# Nanobody contacts on an RNA polymerase alpha C-terminal domain

The target is a Bacteroidota protein containing an RNA polymerase alpha subunit C-terminal domain. Its site comprises a helical face and a tryptophan-bearing tail. Structures and effects on binding are all computed here, and none is measured.

Target sequence: MIMNKQAQTHPIATLETTVEFREACRKHGFETFEELLEIQSEDLTGKYCFSMHNLMEFVEIARKLGLEDEIKEGDWW

Starting nanobody: EVQLVESGGGLVQPGGSLRLSCAASGRTESIVIMGWFRQAPGQEREFVALISTRTGTKDYSDSAKGRFTISRDNAKNTVYLQMNSLKPEDTGVYFCAALAYDGGWYAYWGQGTQVTVSS

Backbone model:
Amino acid sequence: MIMNKQAQTHPIATLETTVEFREACRKHGFETFEELLEIQSEDLTGKYCFSMHNLMEFVEIARKLGLEDEIKEGDWW
Amino acid sequence: EVQLVESGGGLVQPGGSLRLSCAASGRTESIVIMGWFRQAPGQEREFVALISTRTGTKDYSDSAKGRFTISRDNAKNTVYLQMNSLKPEDTGVYFCAALAYDGGWYAYWGQGTQVTVSS
């Protein structure tokens, strides 16, 4: 059985998020949650300037979707 | 696993002050961010203040700036929220929250403490 890869994508616009989180994603052109999951943890806070509030929301969304194991390893601090 | 216990909530008149405490226990070395969120009846939970356990960097919501101060006692794994100049709009349940990294990312929440600002 071949699973439809598109069925696993979560557009950020369809997720229940704060306006702050949605704005952080829009600022850097992130359209799907899976795009965030591909980013090394250090880059979220560094290169993409996600706030501590954004990071907590990111982790909560990942866990709600059952995707927390897809978060890249790294040392945010 | 981390447990968070809040205390210090109560009833206070407008213009008054309260100090909330949140004690963390368990695998507290893994905590990288701690802080406070609140939820008023009929509203979504909103960010209030966060502090990095690594750098001491603090972040505040617009509604908290200038009135609330987050601080941390490293020796006790406890964070505090000093709330001054309280307004009826500050009424709600205040939740302690923590973000931890221990081979994976985990978010932890306390059960909340009620703050009521009313005449």

Numbering runs sequentially along each chain, without an antibody scheme. Initially, binder I33, F37, F47, L50 and L99 cover the target helix from M52 to V59, while binder V32, R54 and W105 reach the tail at target W77. Every swap is in the binder, and each variant is built on and compared with the reference, the best design so far.

## CDR3 and the central helix

The first variant is T57P+A98V+L99F. Binder L99 rests against target L55, M56 and V59, while T57 and A98 only graze the helix. It scores far below the reference and yields no reliable pose. Crowding or a proline-distorted CDR2 could be responsible.

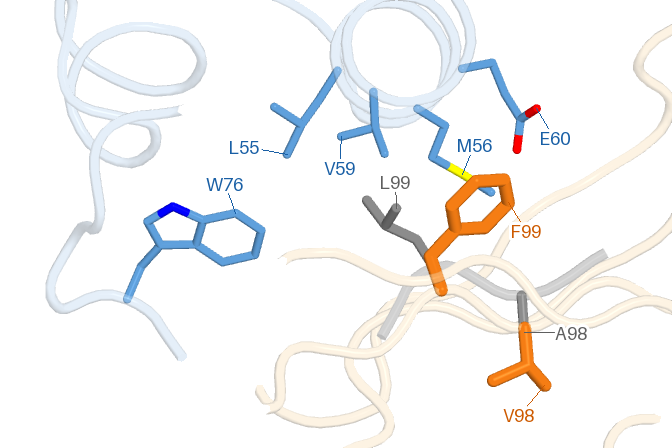
L99F and A98V near target L55, M56 and V59, with old side chains gray, new ones orange and target residues blue. Only one of the repeated predictions is pictured each time, with dashes for its possible hydrogen bonds; the text counts only contacts that most of the models share.

V32I+L99A changes that leucine again, along with a valine touching target W77. The pair is predicted to be harmful. Isoleucine meets target W76, but alanine scarcely reaches M56, probably leaving a hydrophobic gap.

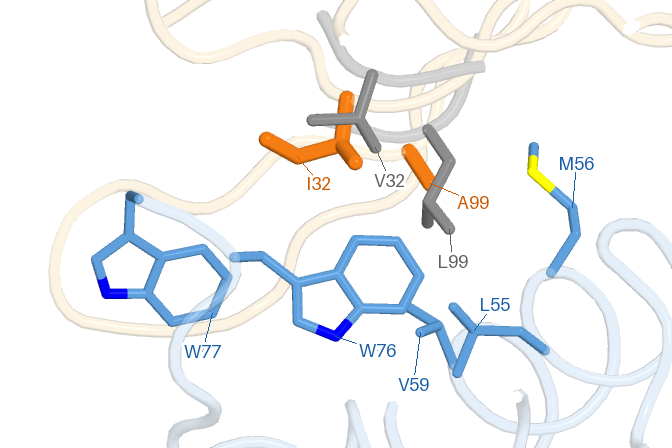
L99A and V32I with target L55, M56, V59, W76 and W77.

In W105L+A107I, the original tryptophan contacts target V59, R63, I71, W76 and W77, and the alanine has no lasting partner. This scores above the reference and replaces it. Leucine keeps only target V59 and W76, whereas isoleucine adds packing on M56, V59 and E60. Covering more helix plausibly outweighs the losses.

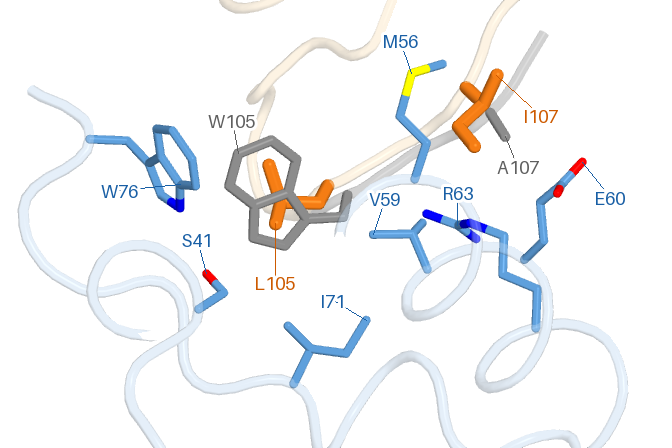
W105L and A107I among target M56, V59, E60, I71 and W76.

S52G+L99Y alters a serine skimming target M52 and the leucine on L55, M56 and V59. It is predicted to be very harmful. Tyrosine hydrogen-bonds to the target M56 backbone but loses L55, and binder I107 leaves M56. The ring may fit poorly, or glycine may loosen CDR2.

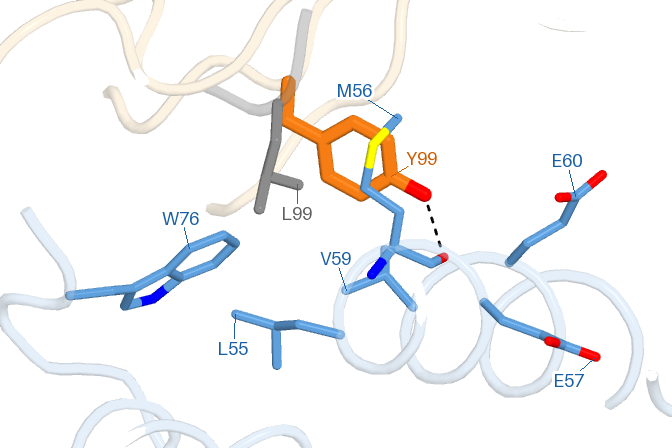
L99Y beside target L55, M56 and V59.

## The tail and acidic edge

V32I+G104R changes a valine now lying on target W76 and a glycine barely reaching E73. The variant scores above the reference, and both swaps carry forward. Isoleucine spans target W76 and W77, while arginine forms a salt bridge with D69. Added packing and charge complementarity could each contribute.

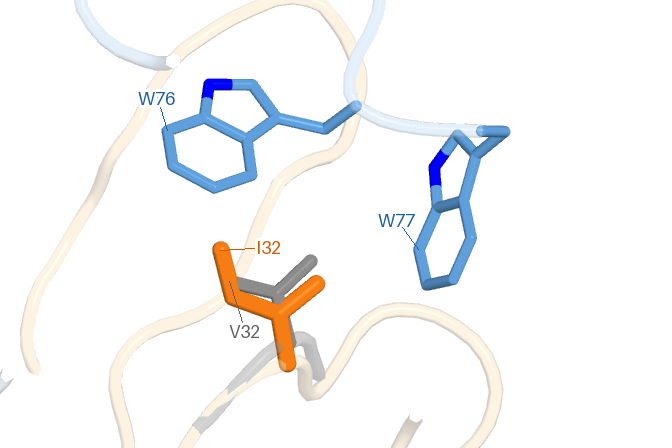
V32I with target W76 and W77.

## CDR2 and its neighbors

Next is S30A+L50V+D59E. Binder S30 brushes target W77, L50 covers target M52, H53 and M56, and binder D59 sits near the like-charged target E20. The combination is predicted to be harmless, and like all ties it is not kept. Valine retains only M52, but glutamate hydrogen-bonds to the H53 side chain and the M52 and H53 backbone, perhaps compensating.

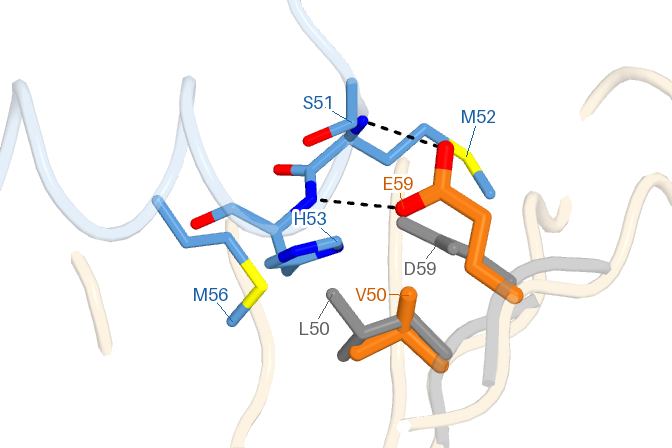
D59E and L50V with target S51, M52, H53 and M56.

L50F+S52G+R104Q revisits that leucine, the serine beside target M52 and the arginine paired with D69. It scores far below the reference. Phenylalanine keeps leucine's partners and glutamine hydrogen-bonds to D69, while binder F37 loses target H53. These modest changes do not explain so large a drop.

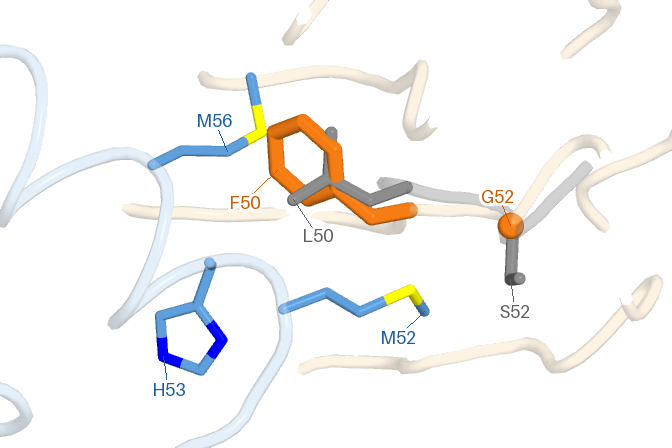
L50F and S52G near target M52, H53 and M56.

L50P+I51F+L105V replaces the same helix-facing leucine, an isoleucine just reaching target M52, and the leucine on target V59, E73 and W76. The prediction is severely harmful. Proline gives up M56, phenylalanine finds no stable partner, and valine keeps V59 and W76 while bonding to E73 through its backbone. Proline may disrupt the strand leading into CDR2.

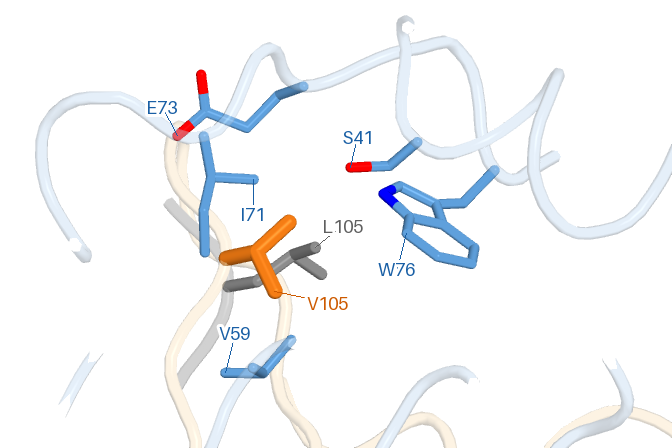
L105V among target V59, I71, E73 and W76.

## The groove beside the tail

In R54H+L105I, the arginine starts on target W76 and W77, hydrogen-bonded to the W76 backbone, and the leucine on V59, E73 and W76. The variant scores below the reference. Histidine loses touch, and isoleucine trades E73 and W76 for I71. Both probably weaken the hold on the tail.

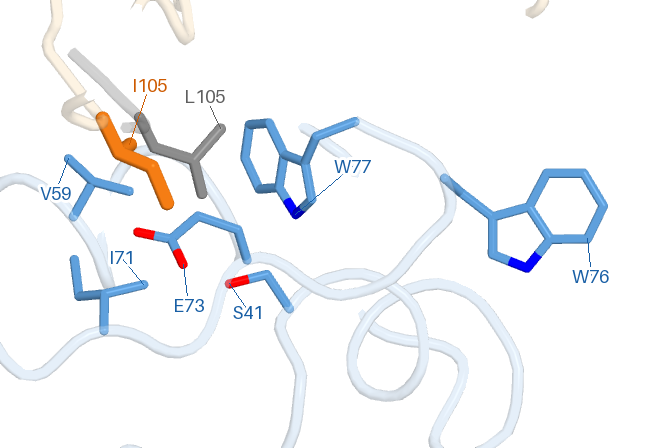
L105I with target V59, I71, E73 and W76.

E29F+S52D changes residues that only graze target W77 and M52, respectively. It scores level with the reference. The replacements remain just as peripheral, which likely explains the tolerance.

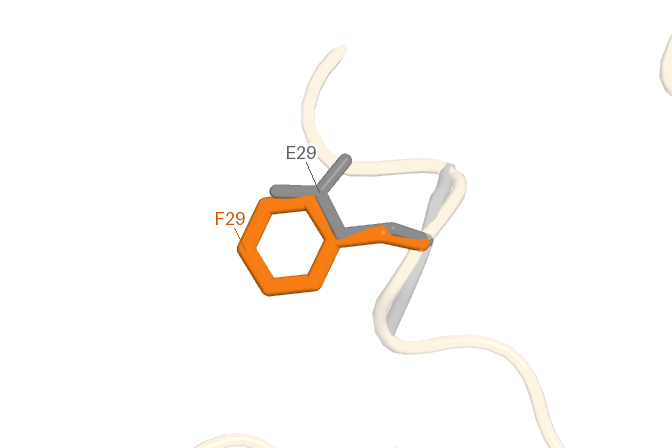
E29F, with no target residue near enough to show.

I31L+L105Y swaps an isoleucine at the fringe of target W77 and the leucine on V59, E73 and W76. It is predicted to be harmless. Tyrosine packs on target S41, V59, I71 and W76 and hydrogen-bonds to S41 and W76, while binder Y101 loses W77. The groove appears to accommodate a ring, without a net gain here.

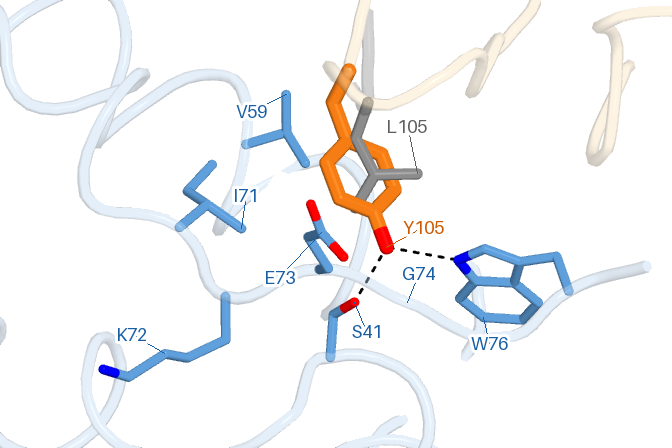
L105Y among target S41, V59, I71 and W76.

## Around target M52 and H53

L50I+I51Y alters the leucine over target M52, H53 and M56 and its neighbor, which hardly touches M52. It scores far below the reference. Isoleucine misses M56, tyrosine makes no lasting contact, and binder F37 loses H53. Since L50V tolerates similar losses alongside D59E, the bulky tyrosine or the absent glutamate may matter.

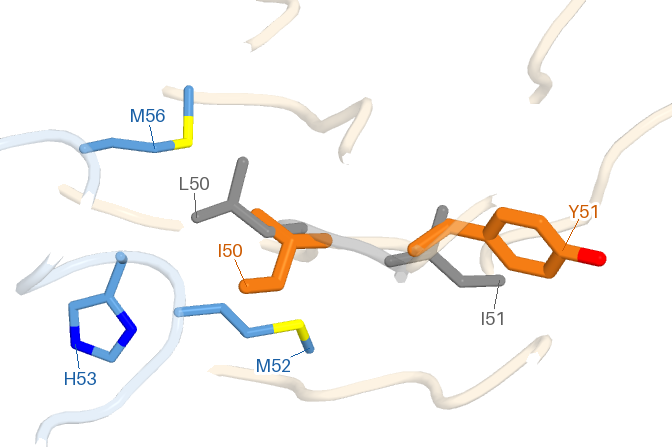
L50I and I51Y near target M52, H53 and M56.

I31V+D59E changes the isoleucine skirting target W77 and the aspartate near target E20. The score is essentially unchanged. Glutamate hydrogen-bonds to target S51 and the M52 and H53 backbone, but binder R54 and Y101 lose tail contacts, possibly cancelling any benefit.

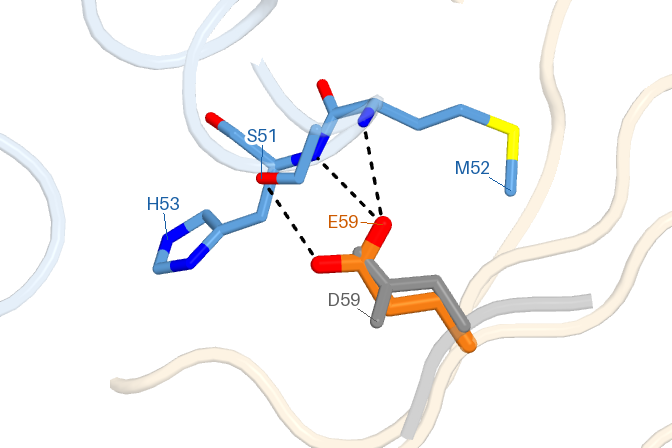
D59E with target S51, M52 and H53.

L50I+D59S+L99R replaces that aspartate and both leucines flanking target M56. It is predicted to be highly harmful, and no dependable pose emerges. Placing arginine's charge against hydrophobic target L55, M56 and V59 is a plausible cause, though L50I is also suspect.

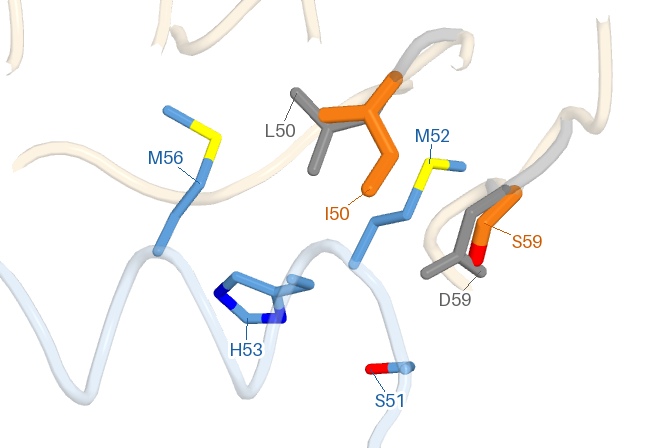
L50I and D59S, overlaid on the reference pose, near target S51, M52, H53 and M56.

I31L+D59E+R104N changes the residues near target W77 and E20 again, plus the arginine bridging to D69. It scores about even with the reference. Glutamate bonds to the start of the helix as before, while asparagine merely brushes target E73. The salt bridge seems dispensable, at least in this combination.

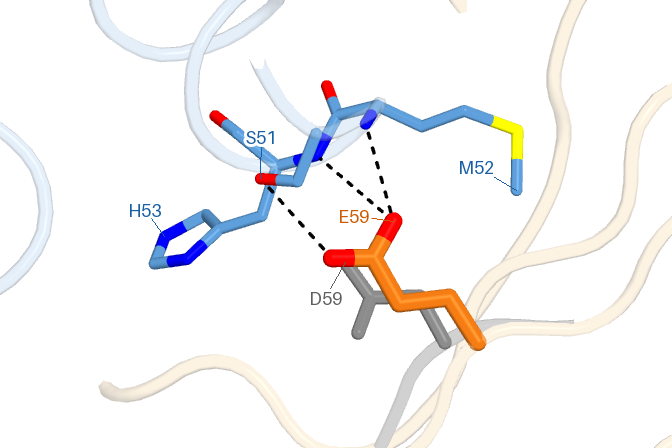
D59E beside target S51, M52 and H53.

## CDR3 along the tail

E29W+L105I swaps the glutamate marginally touching target W77 and the leucine on V59, E73 and W76. It is predicted to be harmful. Tryptophan stays peripheral, isoleucine again contacts V59 and I71, and binder Y101 loses target G74 and W76. Both L105I variants fall short, suggesting that its branching suits this groove poorly.

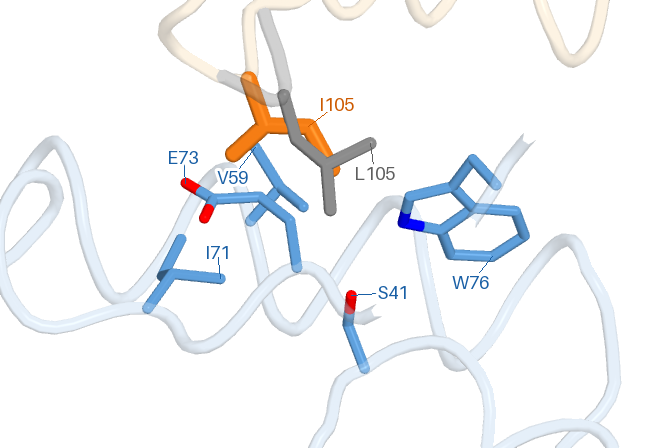
L105I near target V59, I71, E73 and W76.

S52D+L105W+Y106T changes the same leucine, the serine grazing target M52 and a tyrosine with no steady partner. It scores above the reference and takes its place. The restored tryptophan packs on target V59, I71, E73 and W76, hydrogen-bonding to S41 and the K72 and E73 backbone. Aspartate and threonine add no direct grip, so tryptophan is the likeliest contributor, though its effect is not isolated.

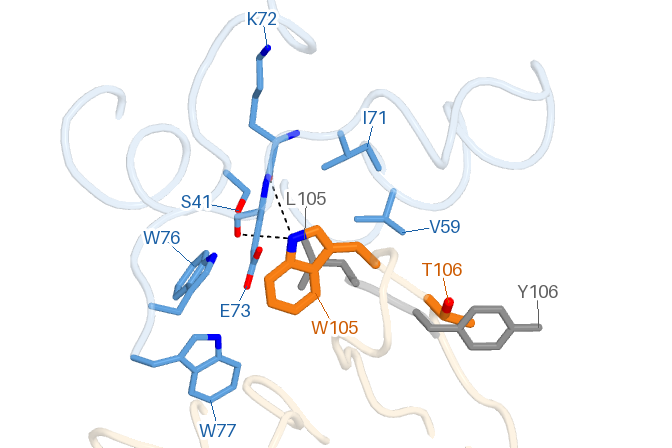
L105W and Y106T with target S41, V59, I71, K72, E73 and W76.

## The flanks of the site

In L50D+D59E+Y101F, the leucine covers target M52, H53 and M56, the aspartate skims S51 through H53, and the tyrosine hydrogen-bonds to E73. The variant scores below the reference. Both new acids hydrogen-bond to the target H53 backbone, but position 50 loses M56 and phenylalanine only packs on E73. Charge in a hydrophobic patch and the missing hydroxyl may both cost.

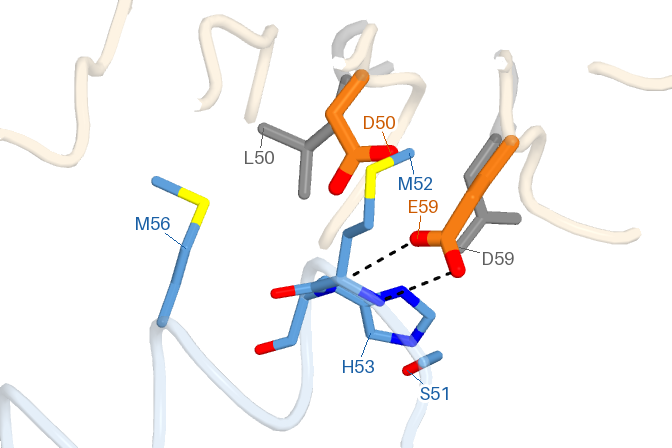
D59E and L50D with target S51, M52, H53 and M56.

E29W+S30E+I31D rewrites a CDR1 stretch where serine rests on target W77 and its neighbors barely reach it. It is predicted to be harmful. Positions 29 and 30 lose contact, and aspartate only grazes target W76. Added negative charge may be unwelcome near the acidic tail.

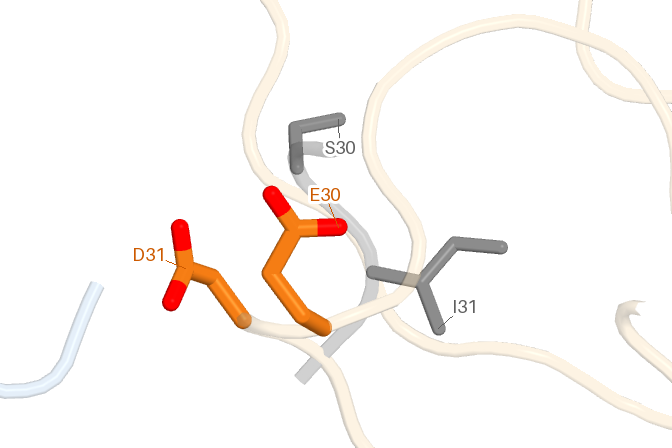
S30E and I31D, with the old binder overlaid on the new pose and no target residue close enough to show.

## What the target wants

The best design carries V32I+S52D+G104R+Y106T+A107I, with W105 restored. It scores far above the start and has a confidently modelled interface.

Final nanobody: EVQLVESGGGLVQPGGSLRLSCAASGRTESIIIMGWFRQAPGQEREFVALIDTRTGTKDYSDSAKGRFTISRDNAKNTVYLQMNSLKPEDTGVYFCAALAYDGRWTIYWGQGTQVTVSS

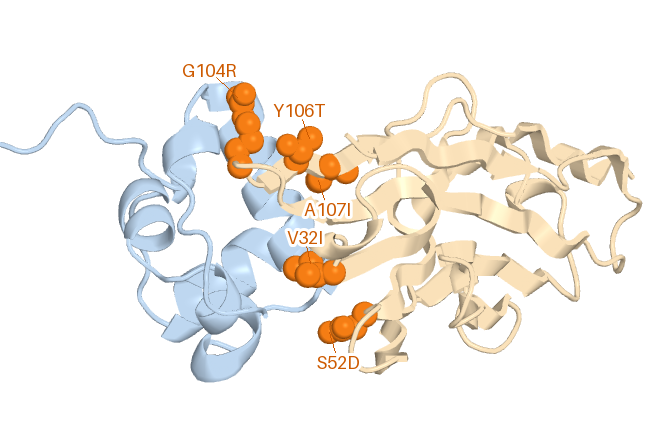
The final complex, with the target pale blue, the binder pale orange and side chains differing from the start as orange spheres.

The predictions favor hydrophobic coverage of the target helix from M52 to V59 by binder I33, F37, F47, L50, L99 and I107. Leucine looks safest at 50 and 99. Every variant changing 99 scores lower, and only valine, accompanied by S30A+D59E, breaks even at 50.

Along the tail, they favor tryptophan at binder 105, combining broad packing with hydrogen bonds. Binder S30, I32 and R54 cover the target tryptophans, and Y101 offers a hydroxyl to target E73. Binder R104 complements target E68 and D69, although it appears replaceable.

Swaps to avoid, on the evidence of combined variants, include charge at binder 50 or 99, aromatics at 51, glycine at 52, isoleucine at 105 and paired acids at 30 and 31. Extra hydrogen bonds from binder 59 bring no clear predicted gain, so preserving the hydrophobic fit comes first.